The target is a barstar (barnase inhibitor) domain-containing protein from Actinomycetes, possibly one domain of it: MASAARPLPPWLTVTTDPATAVVDGRACRTRAAFFDEVARVLRLPAYFGRNWDALTDSLRDVGPVHLVVNHAEELLDAEPPGQFATLLAVLAGAAETGLTLTLHTDPAHESRLRHRLGDALP

The starting design is an 82-residue minibinder: SPPLKLKIYAGEPPKITISIRRERDENGNLVLYVTIIFPDGTLELEGTIKSEDDIDRMVSQIKDEFFREVARDVALEIYRNQ

This is the structural model for those sequences.
Amino acid sequence: MASAARPLPPWLTVTTDPATAVVDGRACRTRAAFFDEVARVLRLPAYFGRNWDALTDSLRDVGPVHLVVNHAEELLDAEPPGQFATLLAVLAGAAETGLTLTLHTDPAHESRLRHRLGDALP
Amino acid sequence: SPPLKLKIYAGEPPKITISIRRERDENGNLVLYVTIIFPDGTLELEGTIKSEDDIDRMVSQIKDEFFREVARDVALEIYRNQ
Repeated sequence: MASAARPLPPWLTVTTDPATAVVDGRACRTRAAFFDEVARVLRLPAYFGRNWDALTDSLRDVGPVHLVVNHAEELLDAEPPGQFATLLAVLAGAAETGLTLTLHTDPAHESRLRHRLGDALP
Repeated sequence: SPPLKLKIYAGEPPKITISIRRERDENGNLVLYVTIIFPDGTLELEGTIKSEDDIDRMVSQIKDEFFREVARDVALEIYRNQ
């Protein structure tokens, strides 16, 4: 019998239901690119409307998700600040169904990311 | 309603993630979706699993032996415990 509990190195994460969804902030600098990436990693249907209301509905339907954003300093950084704030509001609403959010960045960008979050969070 | 649980990490390199999600097709067969997320790209696989040989065929697309064996072990556990 194959064991799922093999020792894993610290640089590797393995997830199953509920899955961790991981997006690269460098691929999500615009709103359209973000919707493409999130639809891909969450396997949203082809009729996904690629707008904030559609994402709100989809997150409710997919259930608990641990969302990880790598290079988070670049997430929606090519958009007006209101788009980042709207994203955070949508994610905060999904907390009711168990969504959690992890943002990875580097020390050079940490202060700027934290300021951006402070400005965007209600 | 519960507040958003948010964590911020700085200074650690991005980790590699192997994500395996399960679904059922219209005939009740197990469908596995394997995503391997690298700092600079992703590999996506899927397979309809009717036997353990189907798992081997699905993961054979993973060229790295270590990642292939990890994905295989997890997929086998899912299949055997369904």

The site offers two strand edges for backbone hydrogen bonding. The binder's first strand pairs with target Leu101 to Thr105, and its second with target Trp11 to Thr15. Binder Leu4, Leu6 and Ile8 rest on a largely hydrophobic surface beside the first pairing, while the binder's second helix covers the target loop around Trp11. All structures and effects described here come from computation rather than experiment.

Step 1 is A10G/E12I/P39S/F67A. Binder Ala10 sits against target Thr105, Asp106 and Glu110, and Phe67 against target Trp11; the loop residues Glu12 and Pro39 have no lasting contacts. The mutations yield a binder predicted to grip the target far less firmly than the start. No reliable bound arrangement emerges. Trimming two contacting side chains may remove useful packing, but their effects cannot be separated from the others.

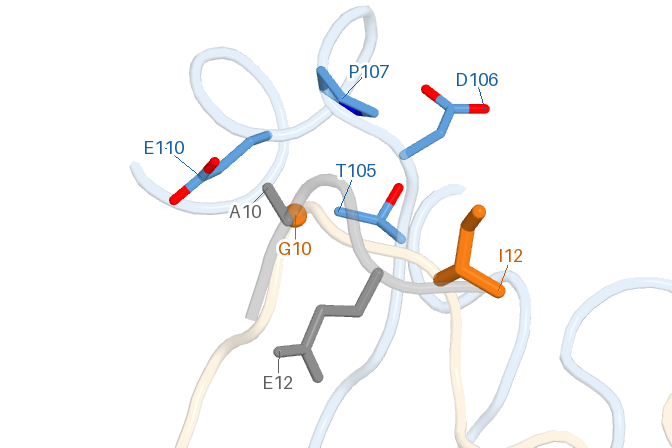
A10G and E12I are shown near target Thr105, Asp106, Pro107 and Glu110, with old side chains gray, new ones orange and target residues blue. These views use one predicted model apiece and draw its polar contacts as dashes; the text goes by what most predictions agree on, which may be fewer bonds.

Step 2 tries Y9N/E12K/V70A. Binder Tyr9, in the first strand, lies on target Thr102 and His104, helical Val70 meets target Leu8, and Glu12 has no partner. With these applied, binding is presumably reduced. The binder's placement becomes uncertain, perhaps because asparagine and alanine bury less surface than the residues they replace.

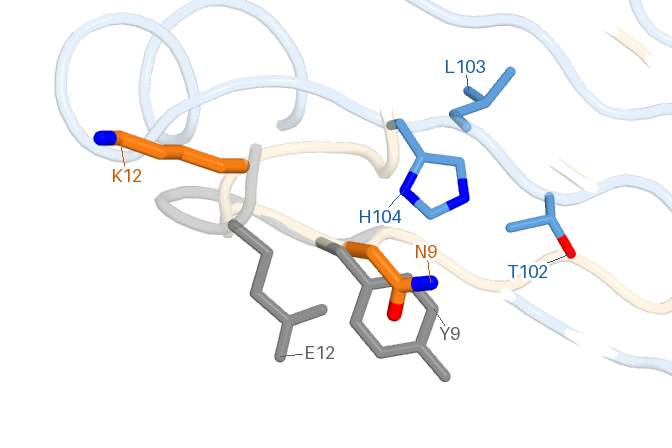
Y9N and E12K are shown with target Thr102, Leu103 and His104.

Step 3, R22N, replaces a second-strand arginine that forms a salt bridge with target Asp17. Once it is introduced, the design is predicted to bind neither more tightly nor more weakly. Asn22 finds no stable partner, so the bridge seems dispensable, as ion pairs exposed to water often are. Ties like this are not carried forward.

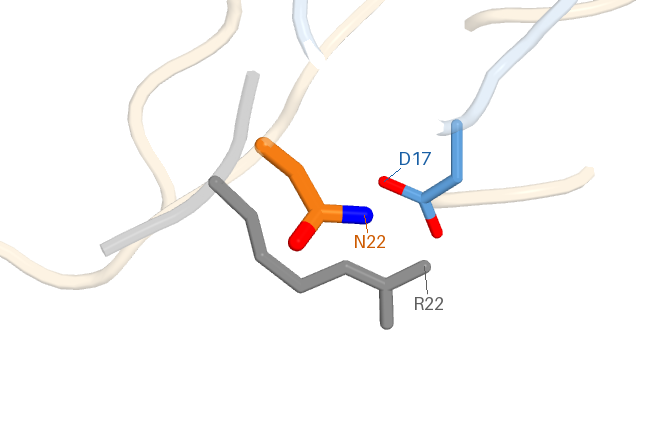
R22N is shown beside target Asp17.

Step 4 is K7T/I16V/R22D/E44D. Binder Lys7 and Ile16 pair with the target strands, Ile16 also touches target Trp11 and Leu12, and Arg22 and Glu44 form salt bridges with target Asp17 and Arg40. The resulting binder is expected to grip just as firmly as the start. Both bridges vanish, while Thr7 and Val16, whose branched side chains suit strands, preserve the pairing. That pairing probably matters more than these charges.

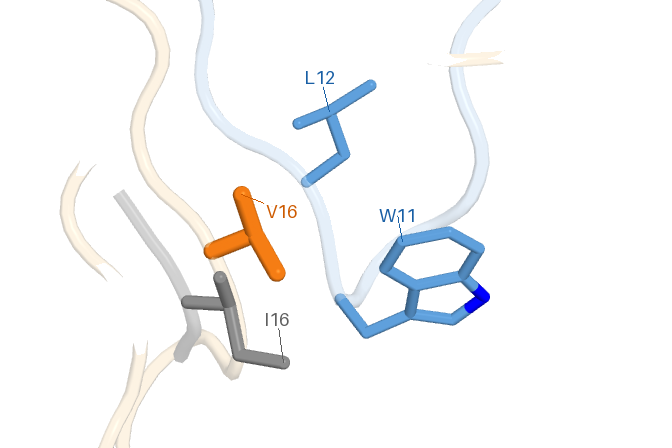
I16V is shown with target Trp11 and Leu12.

Step 5 brings G11M/I20H/E44Q/R80M. The backbones of binder Gly11 and Ile20 bond to target Thr105 and Thr15, Glu44 pairs with target Arg40, and Arg80 has no regular contact. With these applied, predicted binding is greatly reduced. No dependable complex is modelled; a bulky methionine or polar histidine might disturb the paired strands.

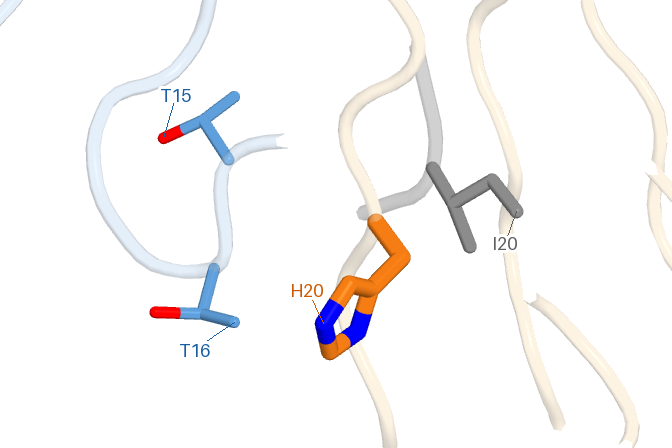
I20H is shown near target Thr15 and Thr16.

Step 6, K5R, alters a binder loop residue that leans on target Thr100 and bonds to the backbone of Leu101. The modelled binder becomes neither tighter nor weaker. Arginine makes the same contacts, as one long, positive side chain replacing another often does.

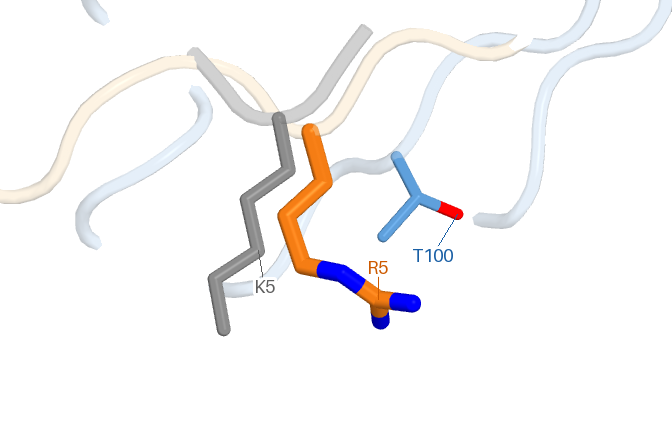
K5R is shown beside target Thr100.

Step 7 is L4I/I16P/S19P/I78V. Binder Leu4 nestles among target Leu91, Ala92 and Leu101, and Ile16 pairs with target Trp11 and Thr13, while Ser19 and Ile78 only graze the target. This yields a binder predicted to grip much less firmly, with no trustworthy placement. Proline lacks a backbone amide hydrogen and fits strands poorly, so two of them plausibly disrupt the second strand.

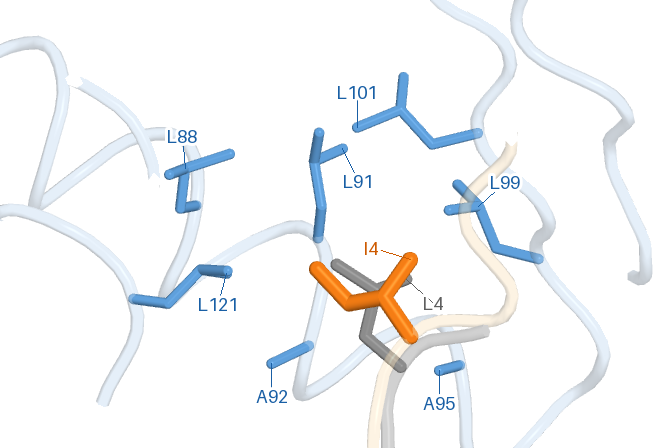
L4I is shown among target Leu91, Ala92, Ala95, Leu101 and neighboring leucines.

Step 8 tries P2Q/E23K/F67W/E77K. Binder Pro2 touches target Glu96 and Phe67 touches target Trp11; Glu77 brushes target Ser3 and Ala4, and Glu23 has no partner. With these applied, binding is presumably reduced. The complex is too uncertain for contacts to explain why, though tryptophan may be too large at position 67.

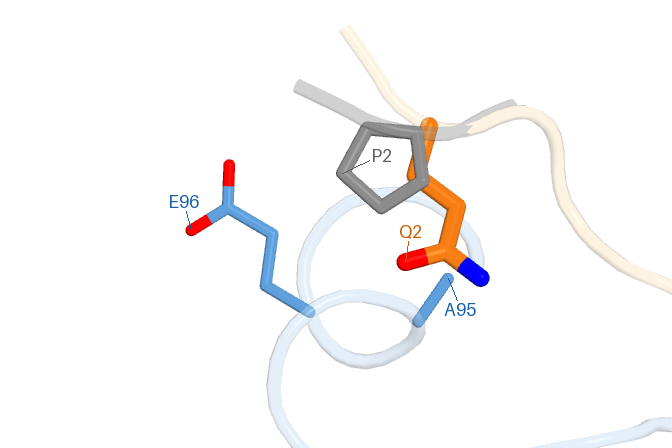
P2Q is shown near target Ala95 and Glu96.

Step 9 is A10G/R21Y/E44K/F66H. Binder Ala10 meets target Thr105, Asp106 and Glu110, Arg21 lies against target Ala19 and the like-charged Arg43, Glu44 pairs with target Arg40, and Phe66 covers target Pro9, Trp11 and Leu12. Once these are introduced, the design becomes a weaker binder in the prediction, without a well-defined position. Glycine's flexibility in a strand and histidine's polarity on a nonpolar patch are both possible causes.

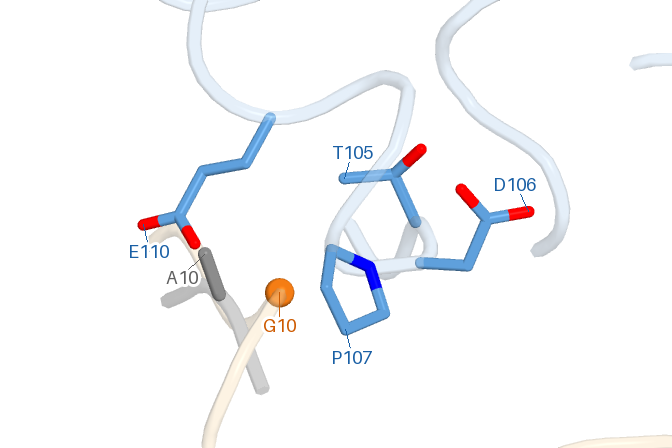
A10G is shown with target Thr105, Asp106, Pro107 and Glu110.

Step 10, I37Y, changes a third-strand residue that touches target Val22. It yields a binder predicted to grip far more firmly than the start. Tyr37 spans target Ala21, Val22 and Val41, while binder Thr17 reaches target Thr20 and binder Thr35 hydrogen-bonds to target Arg43. The larger ring probably covers nonpolar surface that isoleucine cannot reach. This becomes the best design so far.

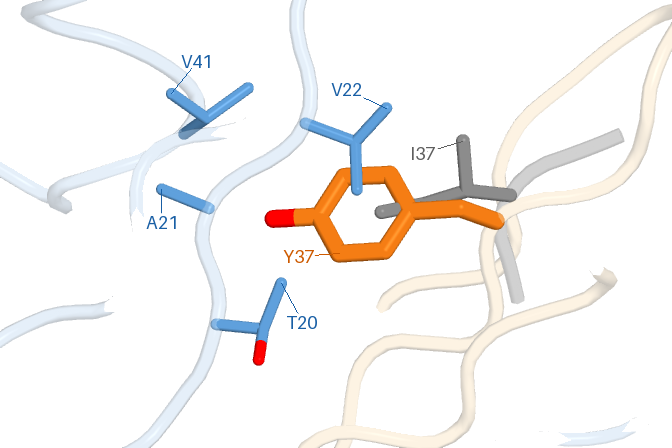
I37Y is shown with target Thr20, Ala21, Val22 and Val41.

Step 11 adds K7T/G11S/K15P/F67L. Binder Lys7 and Gly11 make backbone bonds along target Leu101 to Thr105, and Lys15 and Phe67 both touch target Trp11. With these applied, binding is presumably enhanced, and all four are kept. Ser11 hydrogen-bonds to target His104, Pro15 rests on Trp11 and His104, and Leu67 reaches Leu12 as well as Trp11, although binder Tyr37 loses target Val41. A stiffer loop and a closer helix fit may both contribute, but no single mutation can be credited.

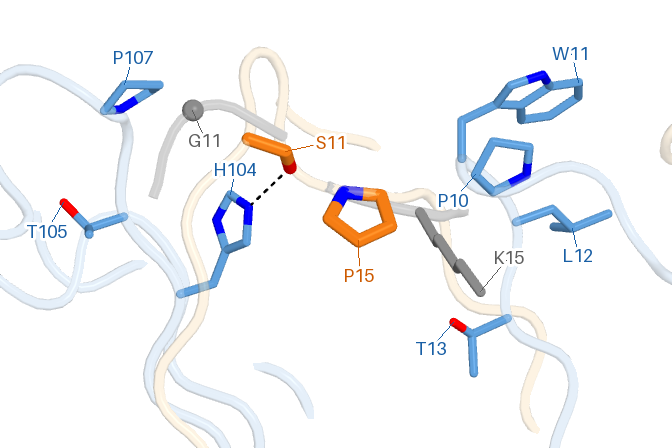
G11S and K15P are shown around target Pro10, Trp11, His104 and Thr105.

Step 12 is P2N/I16V/F66L. Binder Pro2 contacts target Glu96, Ile16 contacts target Trp11 and Leu12, and Phe66 contacts target Pro9 and Trp11. Once these are introduced, the binder is predicted to be weaker than the best design so far. Asn2 only skims the target, while Val16 and Leu66 keep their predecessors' partners. The smaller side chains might pack less snugly, but the contacts leave the cause open.

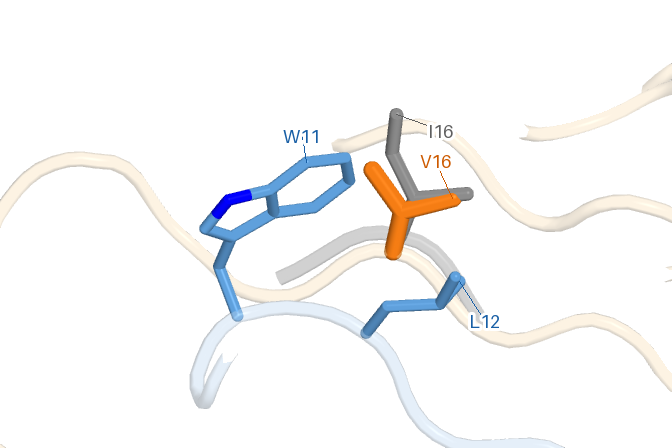
I16V is shown against target Trp11 and Leu12.

Step 13, I8V, shortens a first-strand side chain lying on target Arg114 and Leu117. This yields a binder expected to grip just as firmly as the best design so far. Valine keeps Arg114 and loses Leu117, suggesting that the extra reach adds little. Ile8 stays.

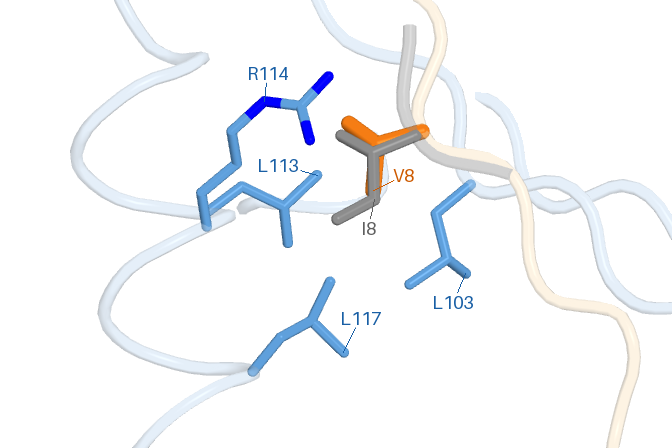
I8V is shown with target Leu103, Leu113, Arg114 and Leu117.

Step 14 tries P2L/S19T/D73K. Binder Pro2 touches target Glu96, Ser19 hydrogen-bonds to the backbone of target Thr20, and Asp73 currently has no stable partner. With these applied, predicted binding is sharply reduced. Leu2 and Thr19 make only glancing contact, Lys73 finds no partner, and binder Ser11 loses its bonds to target His104. The missing hydrogen bonds may be responsible, as may a positive charge near target Arg6, which paired with Asp73 at the start.

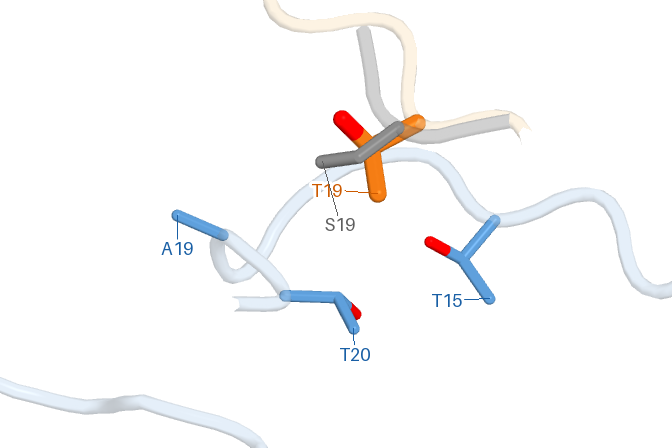
S19T is shown near target Thr15, Ala19 and Thr20.

Step 15, K5M, removes the charge from the binder residue beside target Thr100 and Leu101. Once it is introduced, the computed binding is neither tighter nor weaker, so Lys5 stays. Methionine makes the same contacts as lysine and arginine, which suggests that charge is unimportant here.

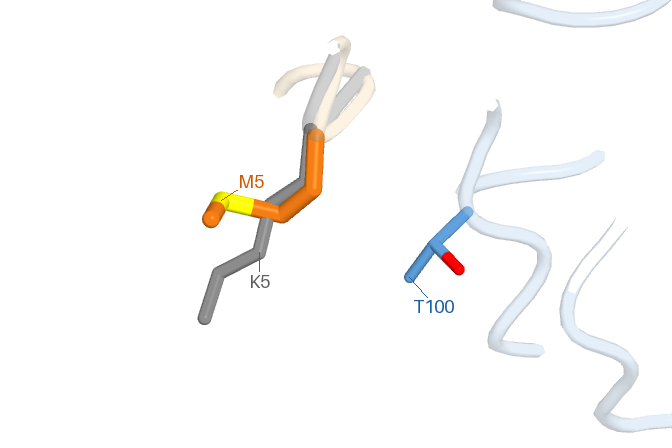
K5M is shown beside target Thr100.

Step 16 is Y37I/L67F/E77M/I78W. Binder Tyr37 covers target Ala21 and Val22, and Leu67 covers target Trp11 and Leu12; Glu77 has no lasting contact, and Ile78 grazes target Thr16. The resulting binder is predicted to grip far less firmly. Met77 gains target Ala2, Trp78 settles on Thr16 and Phe67 keeps both partners, but Ile37 reaches only Val22. Given step 10, losing the tyrosine is the likeliest cause, and the new helix contacts do not rescue the design.

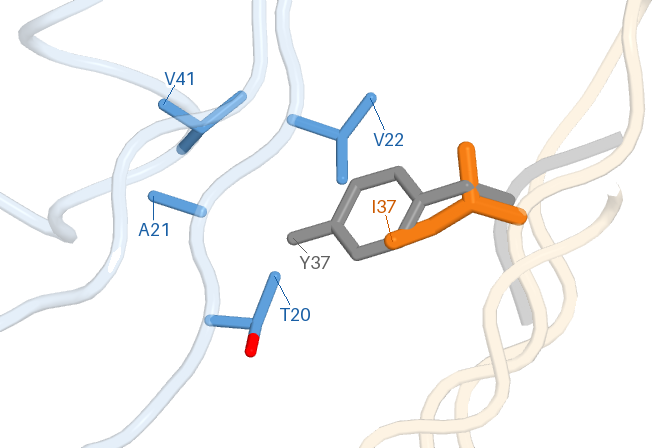
Y37I is shown with target Thr20, Ala21, Val22 and Val41.

Step 17 brings Y9F/T17V/R22K/F66L. Binder Tyr9 lies on target His104, Thr17 on target Thr20 and Val22, and Phe66 on target Pro9 and Trp11, while Arg22 pairs with target Asp17. With these applied, binding is presumably maintained, and the set is not kept. The salt bridge goes and binder Leu67 slips off target Trp11, but Phe9, Val17 and Leu66 retain the old contacts. Shape seems to matter more than hydroxyl groups at positions 9 and 17.

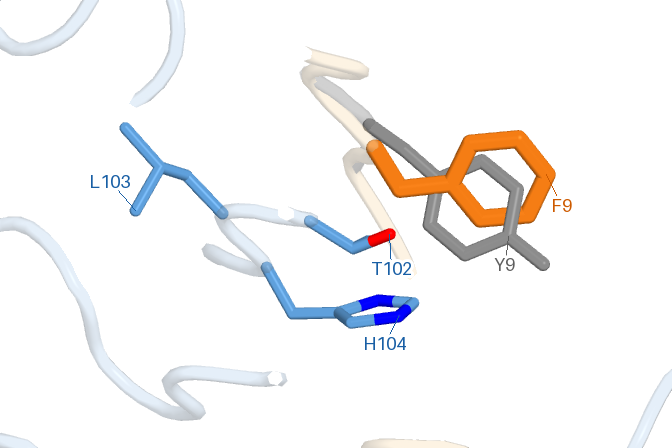
Y9F is shown with target Thr102, Leu103 and His104.

Step 18 is P2N/P13E/I16V. Binder Pro2 rests on target Glu96, Pro13 brushes target His104, and Ile16 meets target Trp11 and Leu12. Once these are introduced, the design is predicted to become a tighter binder, and all three are kept. The Asn2 backbone bonds to Glu96, Glu13 lies against Trp11, and Val16 holds the same partners. Binder Ile8 gains target Leu103 and Tyr9 gains target Pro10 and Thr102, although Ser11 loses its bonds to His104. Step 12 shared P2N and I16V, so the difference lies in adding P13E, retaining Phe66, or both. Removing Pro13 may let the loop and first strand settle closer.

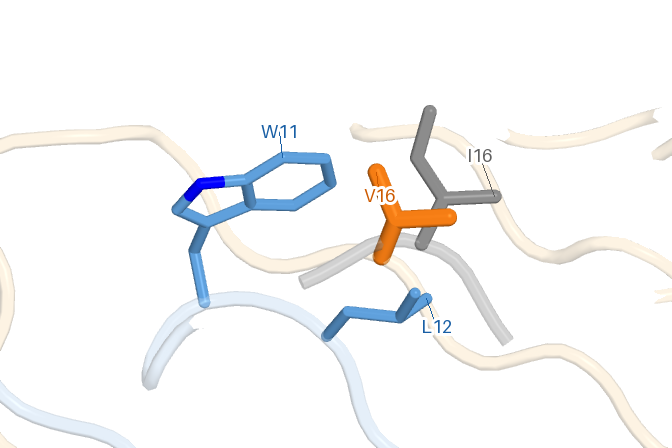
I16V is shown next to target Trp11 and Leu12.

Step 19 tries N2P/T7E/S11G/V16I. Binder Asn2 bonds to target Glu96, and Thr7 pairs with target Leu101 and Leu103. Ser11 touches target Pro10 and Trp11, and Val16 touches target Trp11 and Leu12. The mutations yield a binder expected to grip less firmly than the best design so far. Strand pairing survives, but the Glu96 hydrogen bond and the serine's packing disappear, and binder Ile8 and Tyr9 lose target Leu103 and Pro10. A looser first strand is a plausible reason, though no mutation is isolated.

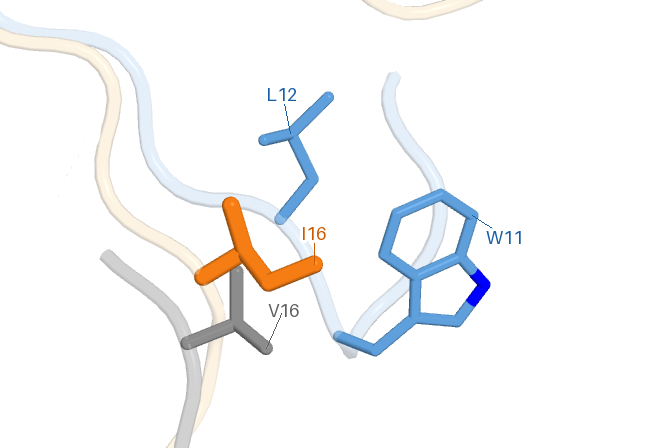
V16I is shown with target Trp11 and Leu12.

The best design overall comes from step 18. It carries P2N/K7T/G11S/P13E/K15P/I16V/I37Y/F67L, has a confidently modelled interface, and is predicted to bind far better than the start.

Its sequence is: SNPLKLTIYASEEPPVTISIRRERDENGNLVLYVTIYFPDGTLELEGTIKSEDDIDRMVSQIKDEFLREVARDVALEIYRNQ

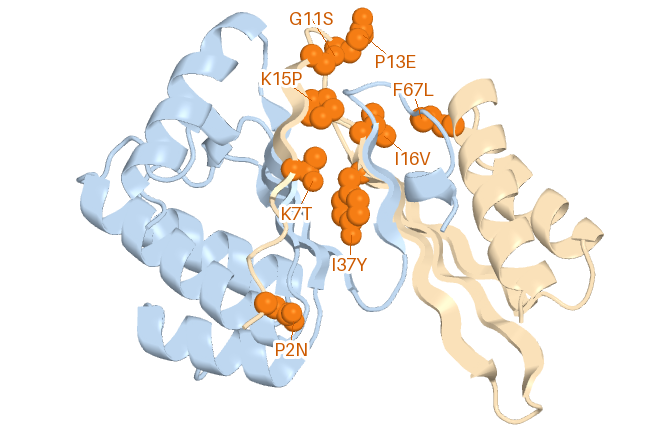
The final complex is shown with the target pale blue, the binder pale orange and the side chains that differ from the start as orange spheres.

Against this target, the predictions favor a binder that pairs with both strand edges, using positions 5, 7, 9 and 11 along target Leu101 to Thr105, and positions 16, 18 and 20 along target Trp11 to Asp17. Nonpolar side chains support that framework: aliphatic ones at binder positions 4, 6, 8 and 16, an aromatic ring at 9, and Phe66, Leu67 and Val70 over the target loop around Trp11. The clearest single preference is tyrosine over isoleucine at 37, facing target Val22. Binder Ser11, Glu13 and Pro15, near target Trp11 and His104, are favored too, though only as members of combinations.

The predictions care little about charge at binder position 5 or the salt bridges from 22 and 44. They disfavor combinations that put proline in the second strand or glycine at 10, or that replace interface aromatics with small or polar residues. The design they favor keeps both strands intact and fits side chains closely to the nonpolar surface beside them.